Side-chain requirements of a minibinder against a Rhodospirillales toxin

The starting design was a minibinder of 85 residues, modelled with two helices lying against a mostly helical surface of a toxin from Rhodospirillales. All structures and binding outcomes described here came from computation, and none from experiment.

The target, which may be a single domain of the toxin, had the sequence: MKYRTTRQADQDIIDIYVQGAAAFGIDQAERYHERLVKAFELLAENPLLARERKEFDPPVRLHPCQAHMIAYITRPEGILIVRVLHGRQACERHLT

The starting design had the sequence: QKKIIKATFKIEGSLAELFRDIIRWLRSQGFSIDAEIIVEDEDGNEFKLLIRGPPKSFLEIAEDVAKFLKELGKKLLEKDKYNNQ

Backbone model:
Amino acid sequence: MKYRTTRQADQDIIDIYVQGAAAFGIDQAERYHERLVKAFELLAENPLLARERKEFDPPVRLHPCQAHMIAYITRPEGILIVRVLHGRQACERHLT
Amino acid sequence: QKKIIKATFKIEGSLAELFRDIIRWLRSQGFSIDAEIIVEDEDGNEFKLLIRGPPKSFLEIAEDVAKFLKELGKKLLEKDKYNNQ
């Protein structure tokens, strides 16, 4: 099973890296990113791990990773990562 | 006299993966040179970013790469909309 990311999720991931490098240095940003990728791989292997949240528009599955929430949907060949949101952003029900 | 070292990357996965690949390559070069980053899409179109080495810090270079890929992502999304007729 594979994972893919939307263009918006890519922007989220890049922003997280740059902000982490600015705040804590490049080595910490690399470690944080590696943990994100491992979570993506786990979800790709277990697409139904998180329940679908129909209160969101569009409906998504949410899985926590460190200080962020991974928003994804299932696909025939794996998952699609729609957003990677800071915990406060995940409480807002808009994902655009 | 400065050399411009070129590195070519293909869009085969996500832009986030491409970002990290570019950053790791730039780190391996030590930031002591100017570099031209060439990103090639599946149609063979080339998108280029010129990195001026010192005095830019690693963070400044990472921000330049991030901006470049975000703009590239916008162009790819707009292309998809036109071609999705």

On the binder's first helix, Leu15, Ala16 and Phe19 covered a patch formed by target Asp10, Ile13, Ile14 and Tyr17, while Arg20 and Arg27 faced the target's acidic Asp27, Glu30 and Glu34. On the second helix, Phe58, Leu59 and Lys70 met target Ile26, Ala22 and Gln11, respectively, and Leu76 in the following loop rested on target Arg7. Each mutant was made from and compared with the template, meaning the best design up to that point, initially the starting design. All mutations were in the binder.

Phe19Pro replaced the first-helix aromatic ring that lay against target Ile14 and Tyr17. In this mutant, the predicted interaction with the target was greatly weakened. No reliable complex was obtained, so the cause could only be inferred: proline removed a broad hydrophobic surface and, lacking an amide hydrogen, may also have disturbed the helix.

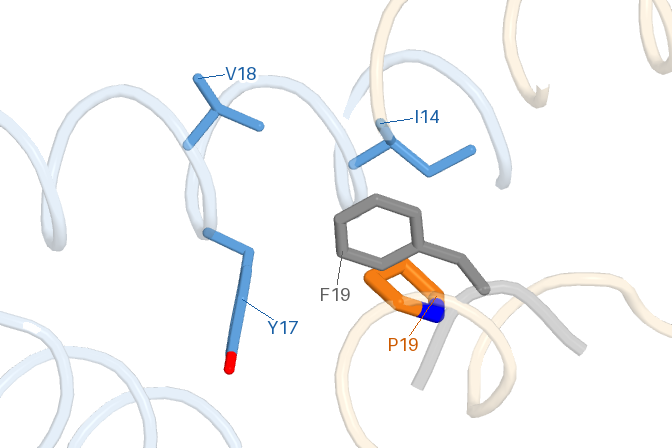
Phe19Pro is shown with the old side chain in gray, the new one in orange, and target Ile14, Tyr17 and Val18 in blue. Here and below, any dashes link polar atoms that lie close in one sampled model; the text goes by what most predictions agree on, which may be fewer bonds.

Phe19Thr exchanged the same ring over target Ile14 and Tyr17 for a small, polar side chain. The mutant was predicted to bind the target far worse, and its position on the toxin was uncertain. Threonine was probably too short to cover the surface that phenylalanine had occupied.

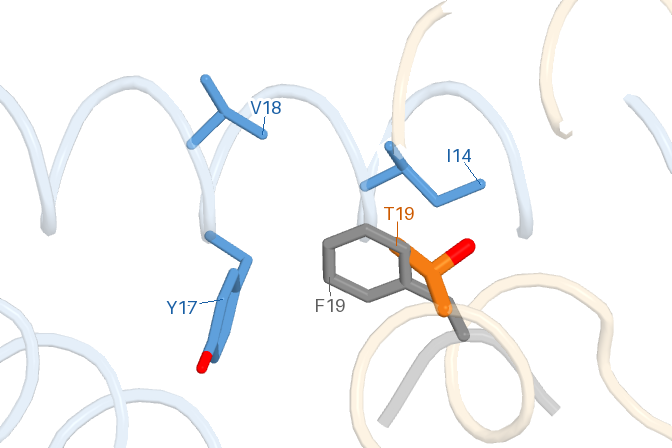
Phe19Thr is shown beside target Ile14, Tyr17 and Val18.

Leu15Pro altered the beginning of the first helix, where leucine lay against target Asp10 and hydrogen-bonded to it through the backbone. The computed binding outlook was strongly negative, with no dependable arrangement of the two chains. Proline offers less nonpolar reach than leucine and cannot donate a backbone hydrogen bond, and either loss could have mattered.

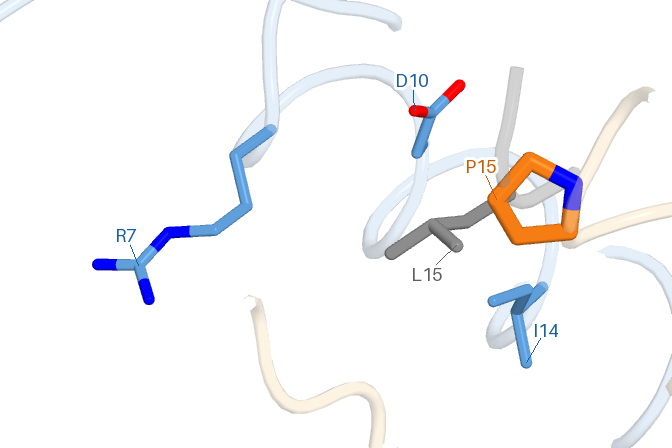
Leu15Pro is shown with target Arg7, Asp10 and Ile14.

Ala16Leu enlarged a first-helix residue whose methyl group sat against target Asp10 and Ile13. Predicted binding with Ala16Leu worsened sharply, and the binder could not be placed with confidence. The helix probably approached the target too closely here to accommodate a larger side chain.

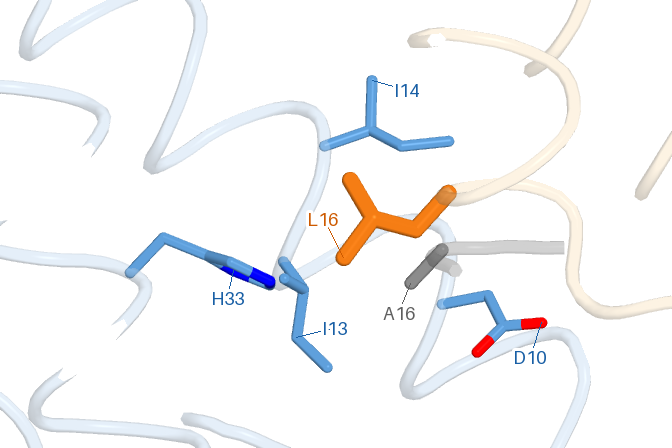
Ala16Leu is shown among target Asp10, Ile13, Ile14 and His33.

Phe19Val put a compact hydrophobic residue in place of the ring contacting target Ile14 and Tyr17. In terms of modelled binding, the mutant was severely impaired, and it gave no trustworthy complex. Taken with proline and threonine, valine suggested that hydrophobicity alone was insufficient and that the site depended on the size or flat face of phenylalanine.

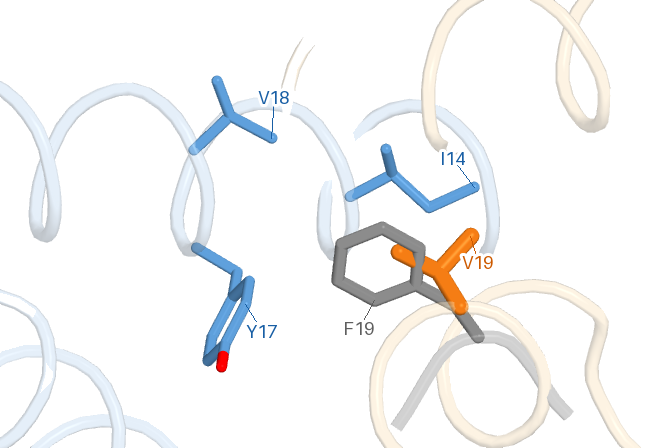
Phe19Val is shown against target Ile14, Tyr17 and Val18.

Leu15Lys introduced a positive charge at the leucine that adjoined target Asp10. The interaction with the target was predicted to be much weaker, and no well-defined binding mode emerged. Although lysine retains a backbone amide hydrogen and might have paired with the aspartate, it shared with proline the loss of leucine's branched nonpolar surface, which was the simplest explanation for both results.

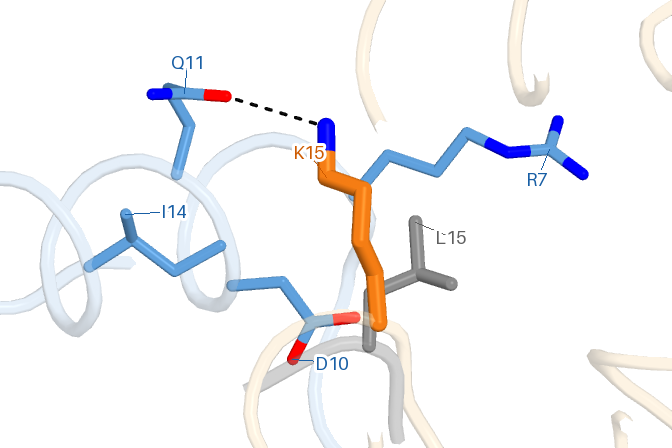
Leu15Lys is shown with target Arg7, Asp10, Gln11 and Ile14.

Ala66Met lengthened a second-helix residue that only grazed target Ile14 and Val18. This mutant was expected to bind far worse than the template. Its contacts could not be assigned reliably, but methionine may have crowded the space between the helices and the target. A light contact did not necessarily mean that there was room to fill.

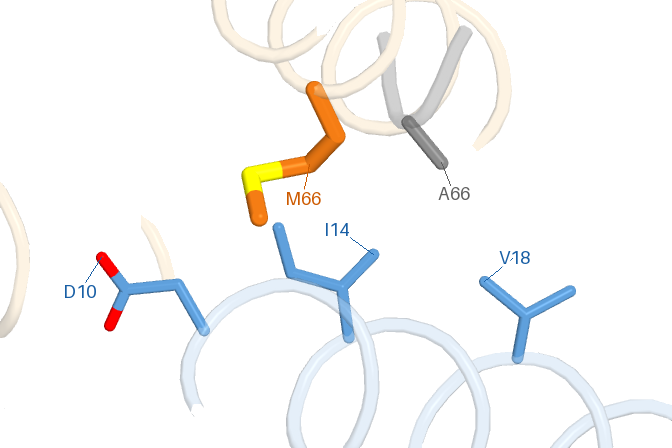
Ala66Met is superimposed on the earlier design's pose, with target Asp10, Ile14 and Val18.

Ala62Lys placed a long, charged side chain one turn earlier, where alanine made marginal contact with target Val18. The predicted outlook for binding was very poor, and the model settled on no convincing complex. Both the bulk of lysine and the cost of burying its charge beside a nonpolar surface were plausible causes.

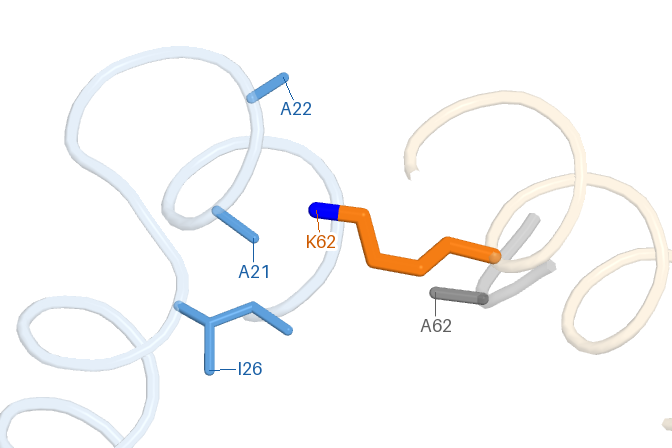
Ala62Lys is shown near target Ala21, Ala22 and Ile26.

Phe58Trp enlarged the second-helix ring that rested on target Ile26. Computed binding with Phe58Trp deteriorated markedly, leaving the placement of the binder unresolved. The larger indole may not have fitted beside the isoleucine without displacing the helix.

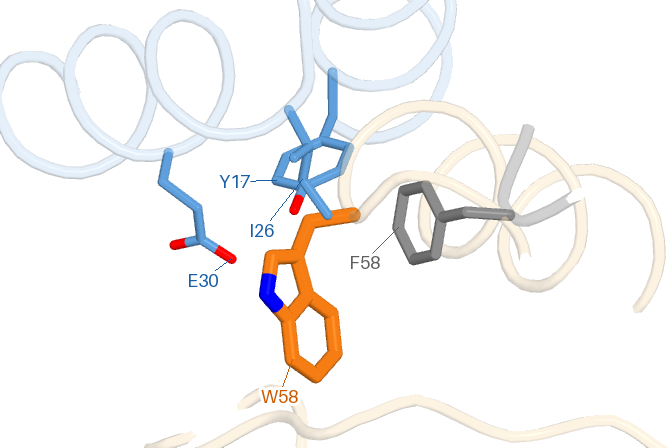
Phe58Trp is overlaid on the earlier design's pose, with target Tyr17, Ile26 and Glu30.

Phe58Glu replaced that same ring on target Ile26 with a smaller, flexible, acidic side chain. In predicted binding the mutant was improved, and it became the template. Glu58 only brushed Ile26, but binder Arg27 gained a salt bridge to target Glu30. Together with the tryptophan result, this suggested that less bulk at position 58 let the neighboring interface settle more favorably, although an effect of the charge could not be excluded.

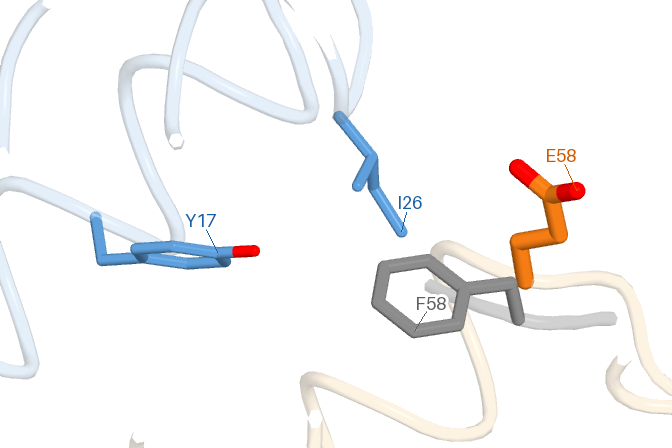
Phe58Glu is shown beside target Tyr17 and Ile26.

Arg27Glu, made on the Phe58Glu template, reversed the charge of a first-helix residue that lay along target Ile26 and formed salt bridges with Asp27 and Glu30. In this mutant, the modelled interaction was greatly weakened. The salt bridges disappeared, and the new carboxylate sat close to target Asp27, so attraction had probably given way to repulsion.

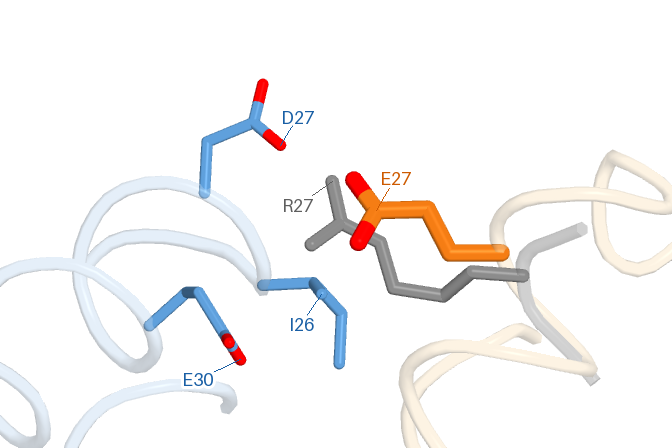
Arg27Glu is shown facing target Ile26, Asp27 and Glu30.

Arg20Asn shortened and neutralized another first-helix arginine, which in the template contacted target His33 and paired with Glu34. The mutant was predicted to bind about as well, and was not carried forward. Asn20 kept the His33 contact without the salt bridge, while binder Glu58 settled against target Ile26. The charge at position 20 therefore appeared dispensable, as it often is in ion pairs exposed to water.

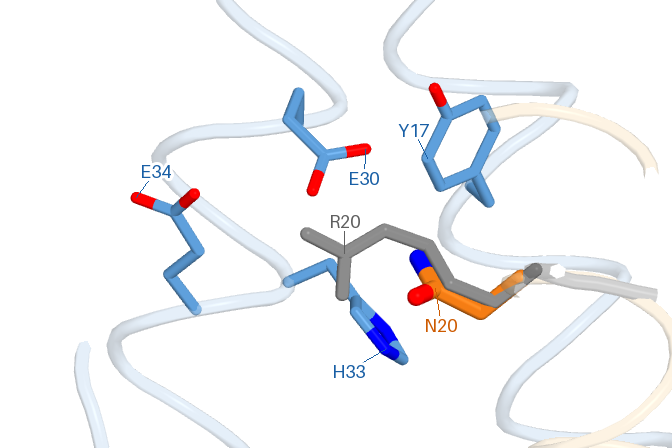
Arg20Asn is shown with target Tyr17, Glu30, His33 and Glu34.

Glu17Gln removed the charge from a first-helix residue that scarcely reached target Tyr3. The computed binding outlook was neutral, and the template was retained. Gln17 made no persistent contact with the target. Elsewhere, binder Glu58 closed onto target Ile26, and a salt bridge present in the template between binder Lys70 and target Asp15 was lost. Neither that bridge nor the charge at position 17 seemed essential.

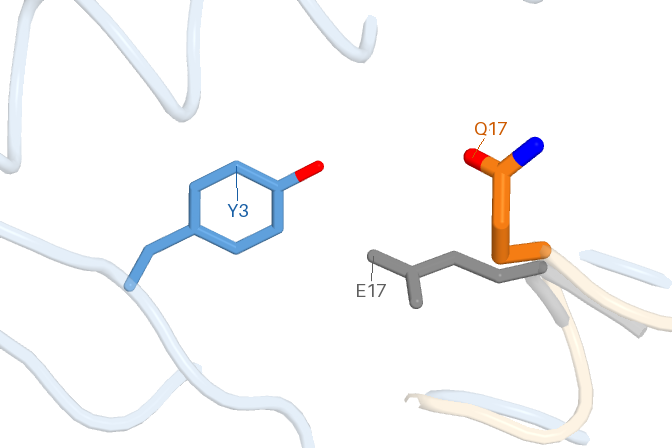
Glu17Gln is shown near target Tyr3.

Asp80Gln substituted a longer, neutral side chain in the loop after the second helix, where aspartate lightly touched target Arg7. Predicted binding with Asp80Gln worsened. Gln80 touched Arg7 just as lightly, and binder Glu58 gained contact with target Ile26, so the contacts did not explain the decline. A loss of longer-range attraction to the arginine was one possibility.

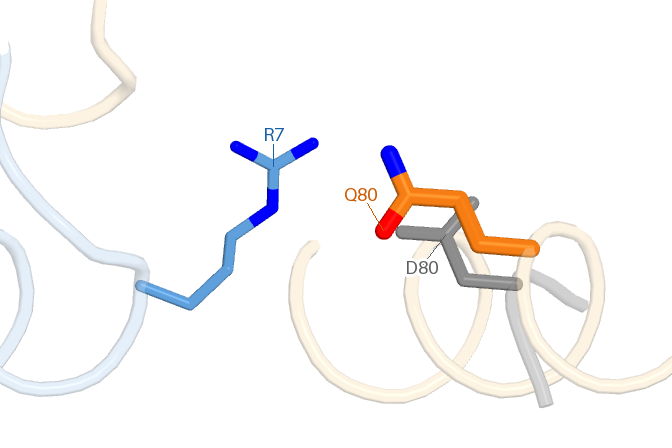
Asp80Gln is shown near target Arg7.

Leu69Tyr introduced an aromatic ring on the second helix, where leucine had only glancing contact with target Ile14. As to binding, the mutant was predicted to be severely impaired. Tyr69 did lie against Ile14, but the salt bridges from binder Arg27 to target Glu30 and from binder Lys70 to target Asp15 were lost. The larger residue may have shifted the binder, gaining a local contact at the expense of the overall fit.

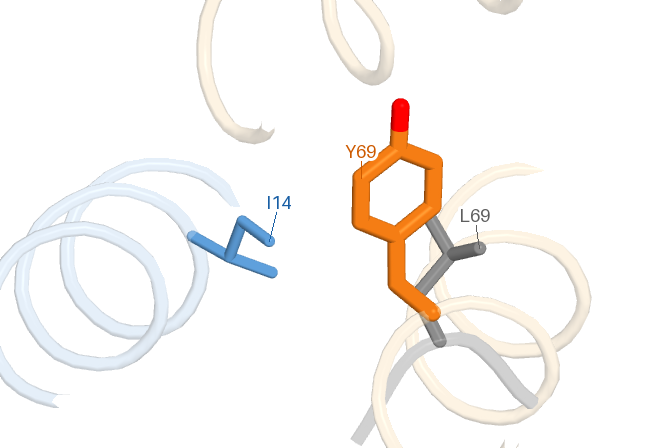
Leu69Tyr is shown beside target Ile14.

Leu77Pro changed a residue in the loop after the second helix that had no sustained contact with the target. The predicted interaction was strengthened, and the mutation joined Phe58Glu in the template. Binder Gly73, Leu76 and Pro77 now formed backbone hydrogen bonds to target Arg7, and binder Glu58 rested on target Ile26, although the bridge from binder Lys70 to target Asp15 was lost. Proline restricts backbone rotation, and probably favored a loop shape that presented carbonyl groups to the arginine.

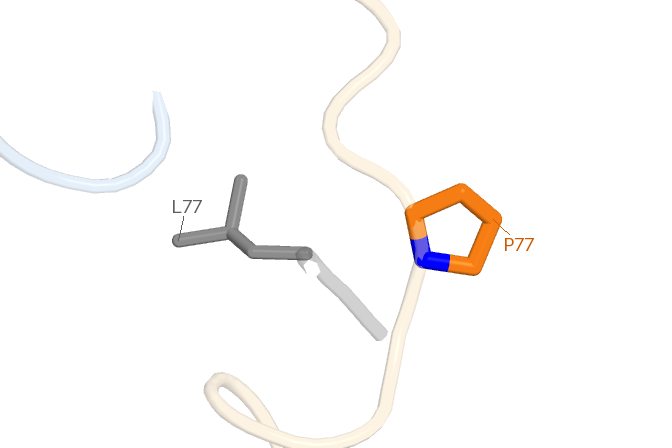
Leu77Pro is shown with the old binder superimposed on the new pose and no target residue near enough to be drawn.

Ala16Tyr, made on the Phe58Glu/Leu77Pro template, placed a large aromatic residue where alanine met target Asp10 and Ile13. The mutant was predicted to bind far worse, and no credible bound arrangement was found. As with leucine at this position, the likely cause was a lack of space between the first helix and the target.

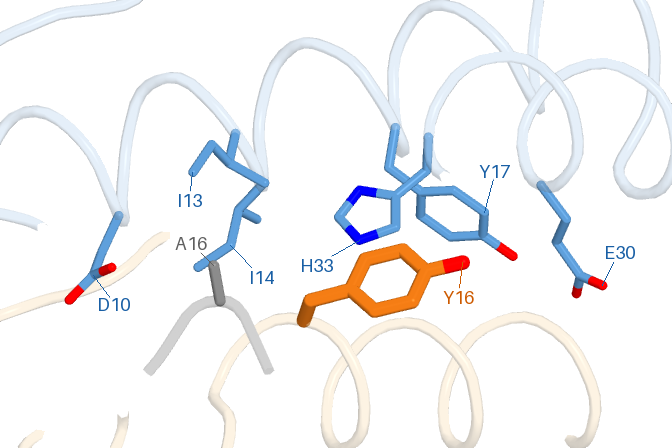
Ala16Tyr is shown among target Asp10, Ile13, Ile14, Tyr17, Glu30 and His33.

The best design overall was Phe58Glu/Leu77Pro, which had a confidently modelled interface and ranked far above the starting design in predicted binding. Its sequence was: QKKIIKATFKIEGSLAELFRDIIRWLRSQGFSIDAEIIVEDEDGNEFKLLIRGPPKSELEIAEDVAKFLKELGKKLPEKDKYNNQ

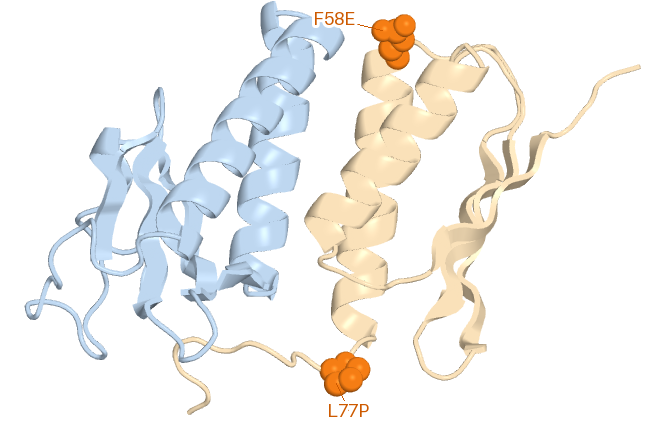
The whole final complex is shown with the target in pale blue, the binder in pale orange, and the side chains changed by Phe58Glu/Leu77Pro as orange spheres.

In this complex, binder Ser14 hydrogen-bonded to target Asp10, while binder Ile23 and Phe31 lay against target Tyr17 and Ile26, respectively. The binder's terminal loop was also extensively engaged: Glu78 hydrogen-bonded to the backbone of target Arg7, Asp80 formed a salt bridge with target Arg4, and Tyr82 lay among target Pro58, Val60, Ile73 and Val82. The separate contributions of these contacts were not tested in this design.

Taken together, the predictions favored a binder that covered the target surface from Asp10 to Tyr17 with closely fitted nonpolar residues: leucine at binder position 15, a small alanine at 16 and a large aromatic ring at 19. They also favored a positive residue at 27 opposite the target's acidic patch, glutamate over an aromatic residue at 58, proline at 77 in the loop beside target Arg7, and aspartate over glutamine at 80. Binder positions 17 and 20 tolerated neutral amides. The changes to avoid, according to the predictions, were proline or lysine at 15, small residues at 19, a negative charge at 27, and added bulk at 16, 58, 62, 66 or 69, even where the original side chain hardly reached the target.